The site on Soj, a bacterial inhibitor of sporulation initiation, posed an awkward chemical problem. Its loops and helices mixed charged side chains and exposed backbone with a few hydrophobic residues, and a binder covering such polar groups must compensate for the water they lose.

Target sequence: MKKIIAVSNQKGGVGKTTTSINLAAGLADKGYQVLLIDLDAQGNATSGLGVYQFSYDMYDVIRGRKSLREIIQPTYREGLSVAPASVQLAGADIEIAEAKHREYFLQKALQEEKEMWDYIIIDCPPSLGLMTLNAFCAADSVLIPVQCEYYALEGLSQLLNTMRLVQKHFHPQLKIEGVLLTMQDARTNLGMEVGEEVRKYFKDKVYQTVIPRNVRLSEAPSHGKAIMDYDARSKGAQAYLQFVEEVDQ

Starting nanobody: EVQLVESGGGLVQPGGSLRLSCAASGFLLKYSHMSWVRQAPGKGLEWIGRIGGYGYIDYNPSLKSLVTISRDNSKNTLYLQMNSLRAEDTATYYCAKRGPGPSGTSYIESLEYWGQGTTVTVSS

Residues are numbered sequentially along each chain, not by an antibody scheme. All structures and changes in binding were computed, and none was measured at the bench. Each mutant was built on and compared with the reference, the best design so far.

## Mutant 1: Y56F and R98E

Together, Y56F in CDR2 and R98E in CDR3 were predicted to impair binding severely, so the starting design remained the reference. Binder Y56 had rested against target K30, while R98 had formed a salt bridge with target E78 and a hydrogen bond to the target's G31 backbone. The mutant could not be placed reliably. Repulsion between glutamates was plausible, but the edits were not separated here.

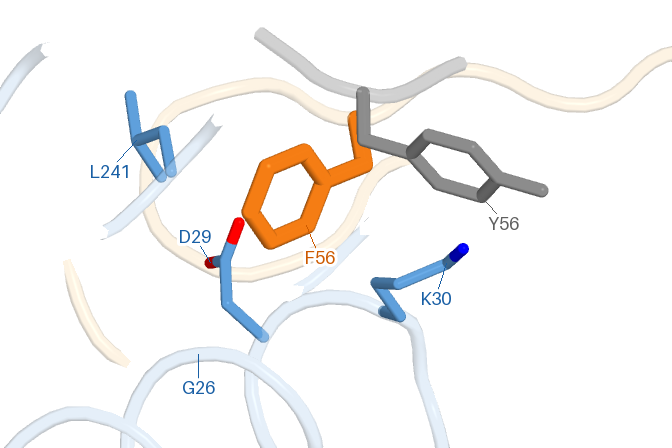
Y56F laid onto the earlier pose, with the old side chain gray, the new one orange and target G26, D29, K30 and L241 blue. Dashes in these pictures mark polar contacts in a single prediction; some don't hold up in repeat predictions, and the text doesn't count them.

## Mutant 2: S32N and Y56F

Pairing S32N in CDR1 with Y56F strengthened the modelled interaction, and both edits were kept. N32 settled against target E78, which serine had only grazed. Without its hydroxyl, ring 56 extended its contacts from target K30 to D29, L241 and E245. Binder H33 gained hydrogen bonds to target E78 and the A28 backbone, although binder K97 lost its salt bridge to E78. Closer packing may have helped, but neither edit could be credited alone.

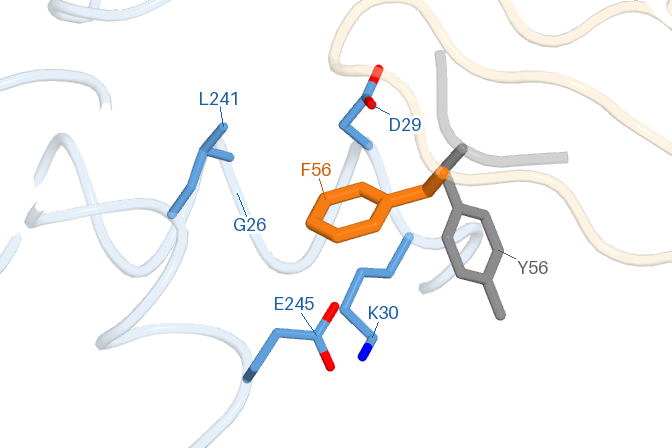
Y56F beside target D29, K30, L241 and E245.

## Mutant 3: T105R

The CDR3 edit T105R was expected to enhance affinity and joined the reference. Threonine had made no lasting target contact, and arginine merely brushed target Q33, so the contacts left the gain unexplained.

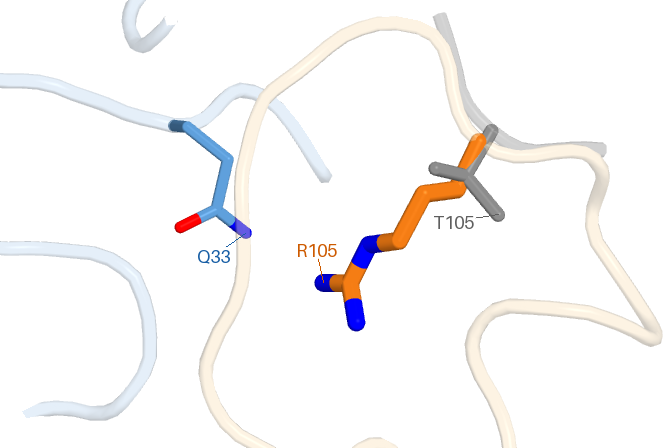
T105R near target Q33.

## Mutant 4: G101Y and P102S

With G101Y and P102S in CDR3, the nanobody underperformed in silico, and both edits were dropped. Y101 lay against target M116 and W117, while position 102 traded its M116 contact for a hydrogen bond to target Q33. Binder S103 gained a hydrogen bond to target D118 but lost those to the E115 and M116 backbone. Replacing glycine and proline may have reshaped the loop.

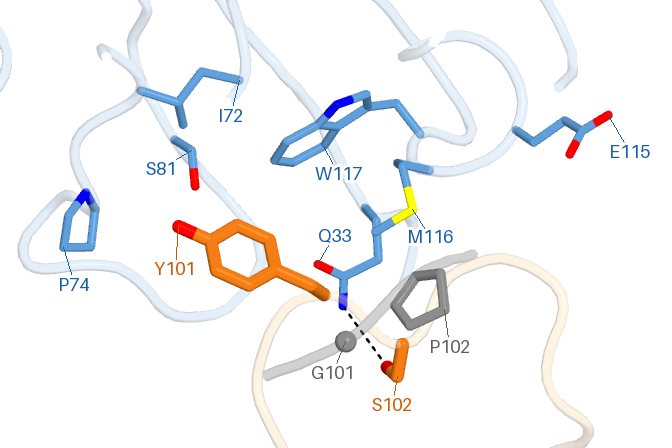
G101Y and P102S with target Q33, E115, M116 and W117.

## Mutant 5: R98K

R98K greatly weakened the modelled interaction and was discarded. Lysine kept the charge but lost the salt bridge to target E78 and the hydrogen bond to target G31. Binder H33 and S103 also lost hydrogen bonds. Arginine's broad, multi-donor guanidinium probably joined two partners in a way that lysine's amine could not.

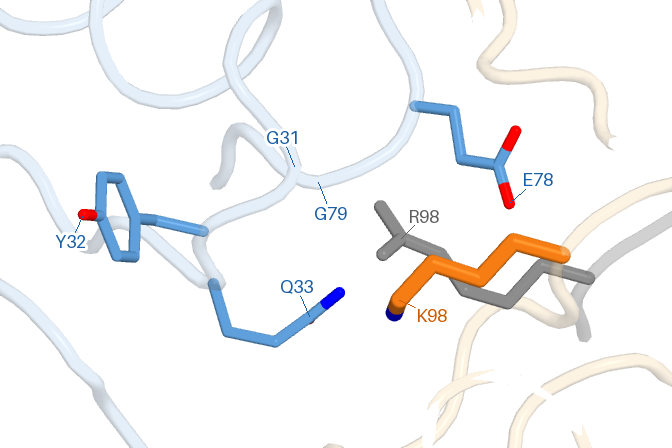
R98K with target G31, Q33 and E78.

## Mutant 6: S103T

S103T in CDR3 was expected to reduce affinity sharply, so serine stayed. Serine had nestled among target Q33, W117 and D118 while hydrogen bonding to the backbone of E115 and M116. Threonine only skimmed Q33 and M116, suggesting that its extra methyl was hard to accommodate in this loop.

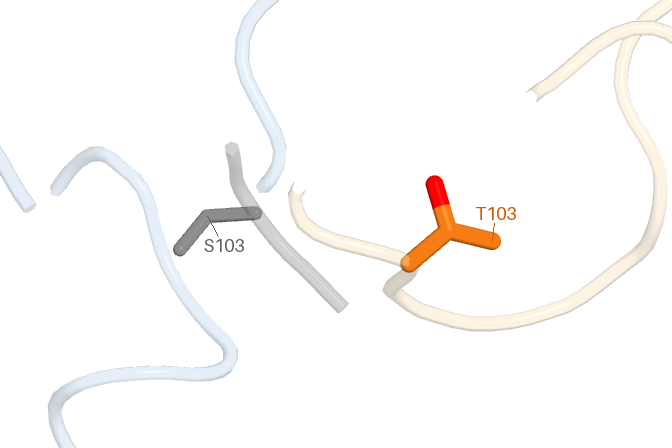
S103T, with the old binder laid onto the new pose and no target residue close enough to draw.

## Mutant 7: R98L

The R98L mutant underperformed badly in silico and was set aside. No dependable binding pose emerged. Leucine's hydrocarbon side chain could supply neither the charge that paired with target E78 nor a donor for the target's G31 backbone, which likely explained the loss.

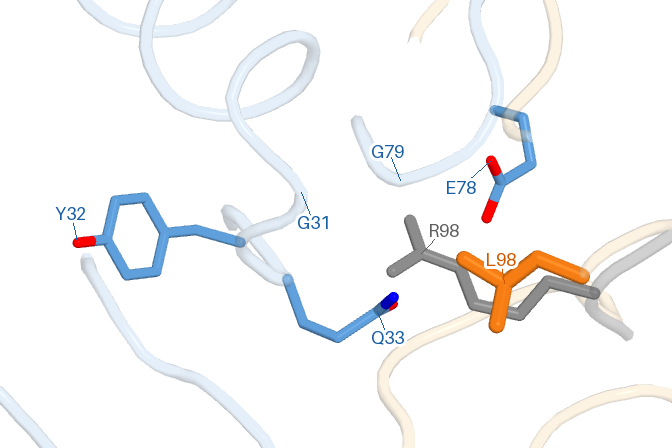
R98L laid onto the earlier pose, near target G31, Q33 and E78.

## Mutant 8: H33F

In CDR1, H33F was predicted to impair binding and was not kept. Histidine had hydrogen bonded to target E78 and the backbone of target A28, D29 and G31. Phenylalanine simply leaned on target K30 and G31, so ring packing apparently could not replace the polar network.

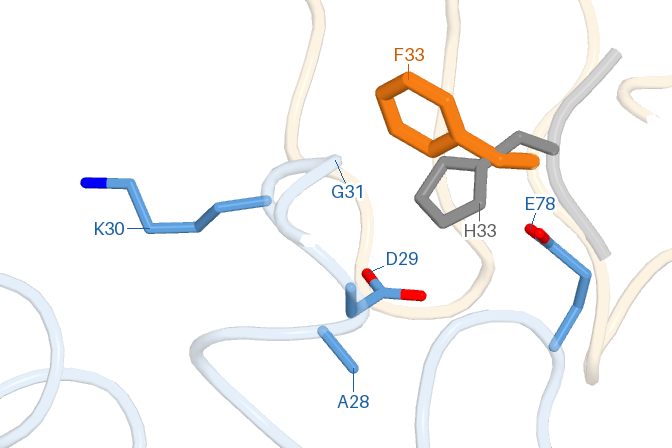
H33F among target A28, D29, K30, G31 and E78.

## Mutant 9: P100R

The CDR3 mutant P100R outperformed the reference in silico and replaced it. Proline had lacked a steady partner, whereas arginine lay along target P74 and E78 and hydrogen bonded to the T75 backbone. Binder N32 lost its packing against E78, and binder H33 lost its backbone hydrogen bond to that residue. A long, positive side chain beside this glutamate seemed to outweigh those losses.

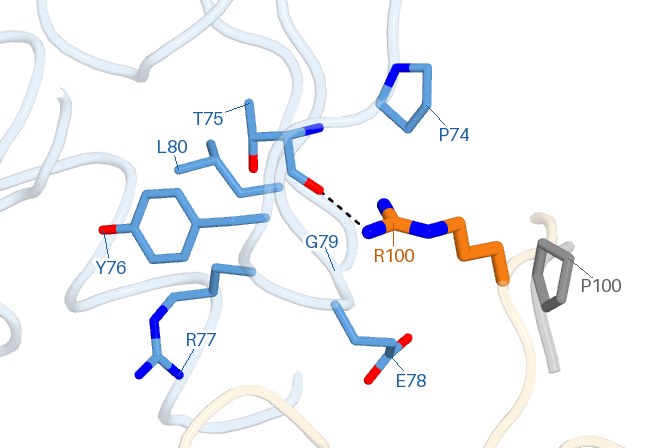
P100R alongside target P74, T75 and E78.

## Mutant 10: G99L

A large drop in affinity was predicted for G99L in CDR3, and the reference stood. Both residues scarcely reached target E78, and other binder positions even gained contacts, so the contacts offered no explanation. Glycine may have allowed a backbone shape that suited the flanking arginines.

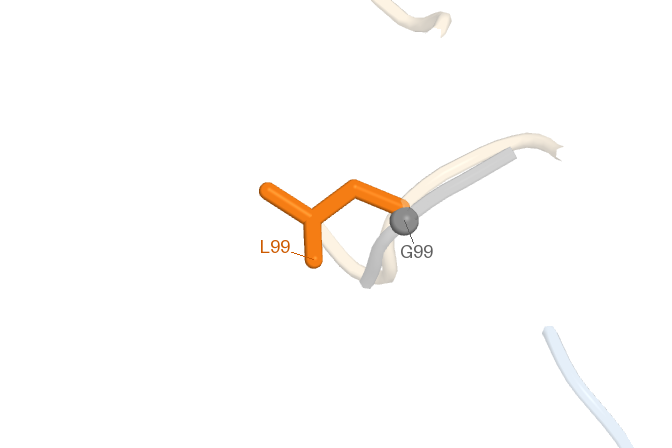
G99L, with no target residue near enough to show.

## Mutant 11: G99N and R105Y

Combining G99N with R105Y made the modelled interaction much weaker, and neither was retained. N99 remained at the fringe of target E78, Y105 lost arginine's faint contact with target Q33, and binder S103 stopped packing against Q33. Losing glycine may again have mattered, though R105Y could also have contributed.

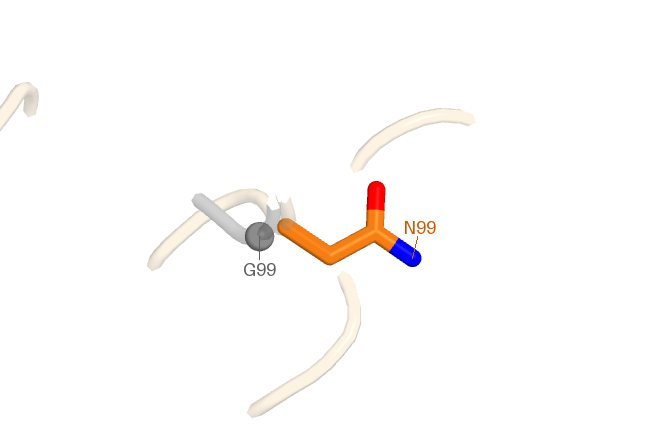
G99N, with no target residue within drawing distance.

## Mutant 12: Y54E

Y54E in CDR2 was predicted to impair binding greatly and was rejected. Tyrosine had fitted among target G26, D29, R77, M228, D229 and L241, hydrogen bonding to D29, R77 and D229. Glutamate touched only target A232, and binder K30 lost its backbone hydrogen bond to target R77. The edit probably both removed a well-fitted ring and brought negative charge near two aspartates.

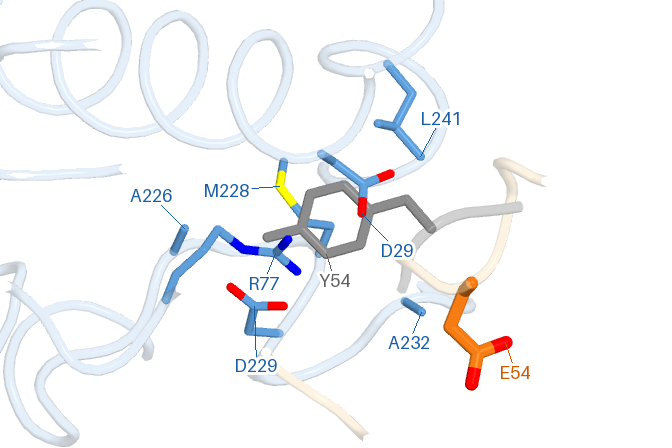
Y54E with target D29, R77, M228, D229, A232 and L241.

## Mutant 13: G99Y

G99Y underperformed by a wide margin in silico, leaving glycine in place. Like glycine, tyrosine hardly met target E78. Binder H33 and Y54 gained contacts, but R100 lost its packing against target P74 and E78, consistent with a distorted CDR3.

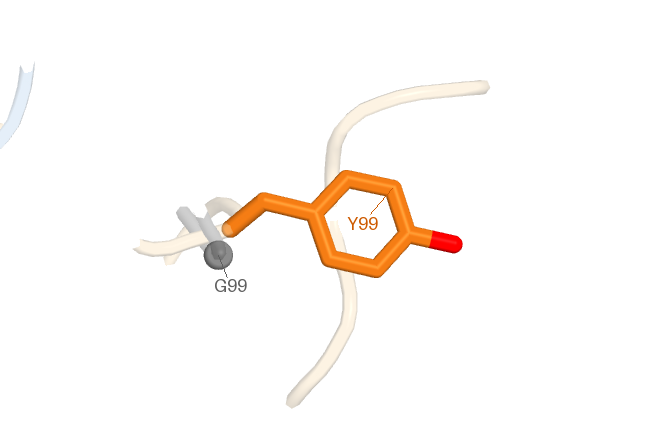
G99Y, with no target residue close enough to appear.

## Mutant 14: F56E and R98P

F56E with R98P was expected to reduce affinity drastically, and the reference was unchanged. The mutant had no trustworthy pose. It lacked both the ring that had covered target L241 and its neighbours and the arginine that had linked target G31 and E78. Either loss could have been responsible.

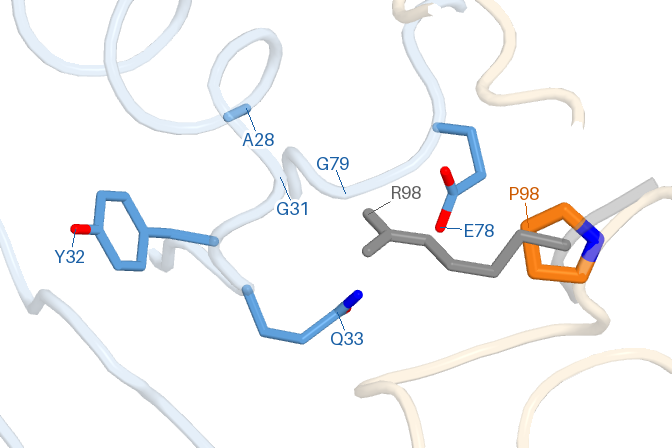
R98P laid onto the earlier pose, beside target G31, Q33 and E78.

## Mutant 15: S103T

Repeated with R100 present, S103T again weakened the modelled interaction greatly and was dropped. This time threonine kept the packing and hydrogen bonded to target E115, but the backbone pairing with target M116 was again missing. Binder R100 also lost its hold on target T75 and E78, suggesting that the branched side chain shifted the loop.

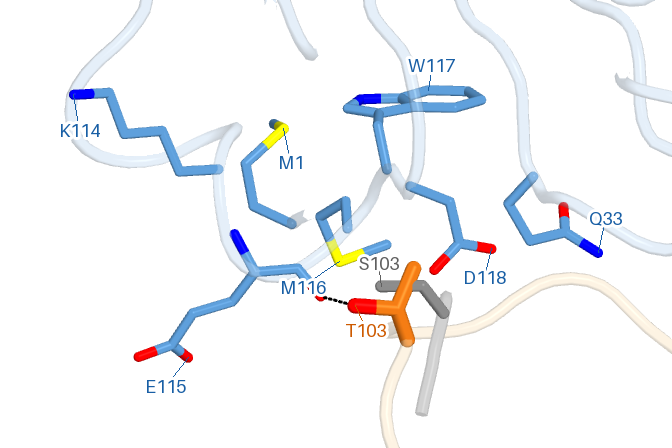
S103T among target Q33, E115, M116, W117 and D118.

## What the predictions favored

The best design was mutant 9, which carried S32N, Y56F, P100R and T105R. It far outperformed the starting nanobody in silico, with a confidently predicted interface.

Final sequence: EVQLVESGGGLVQPGGSLRLSCAASGFLLKYNHMSWVRQAPGKGLEWIGRIGGYGFIDYNPSLKSLVTISRDNSKNTLYLQMNSLRAEDTATYYCAKRGRGPSGRSYIESLEYWGQGTTVTVSS

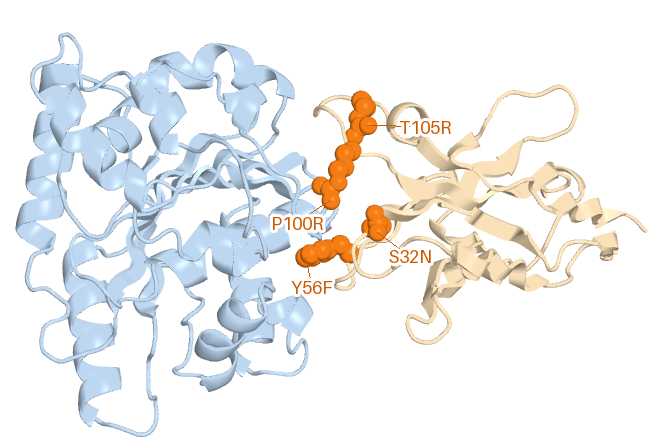
The final complex, with the target pale blue, the binder pale orange and side chains that differ from the start as orange spheres.

The predictions favored aromatic packing from CDR2, with tyrosine at 54 and phenylalanine at 56, although F56's gain was never separated from S32N. Elsewhere they favored precise polar partners: histidine at binder position 33 for the target backbone near D29, arginines at 98 and 100 around target E78, and a small serine at 103 against the target's E115 and M116 backbone. Arginine at 105 helped for unclear reasons.

They disfavored glutamate at 54, a nonpolar ring at 33, and even the conservative swaps to lysine at 98 or threonine at 103. They also favored leaving binder G99 and the G101–P102 pair alone, probably because these shaped the loop that presented the contacting side chains.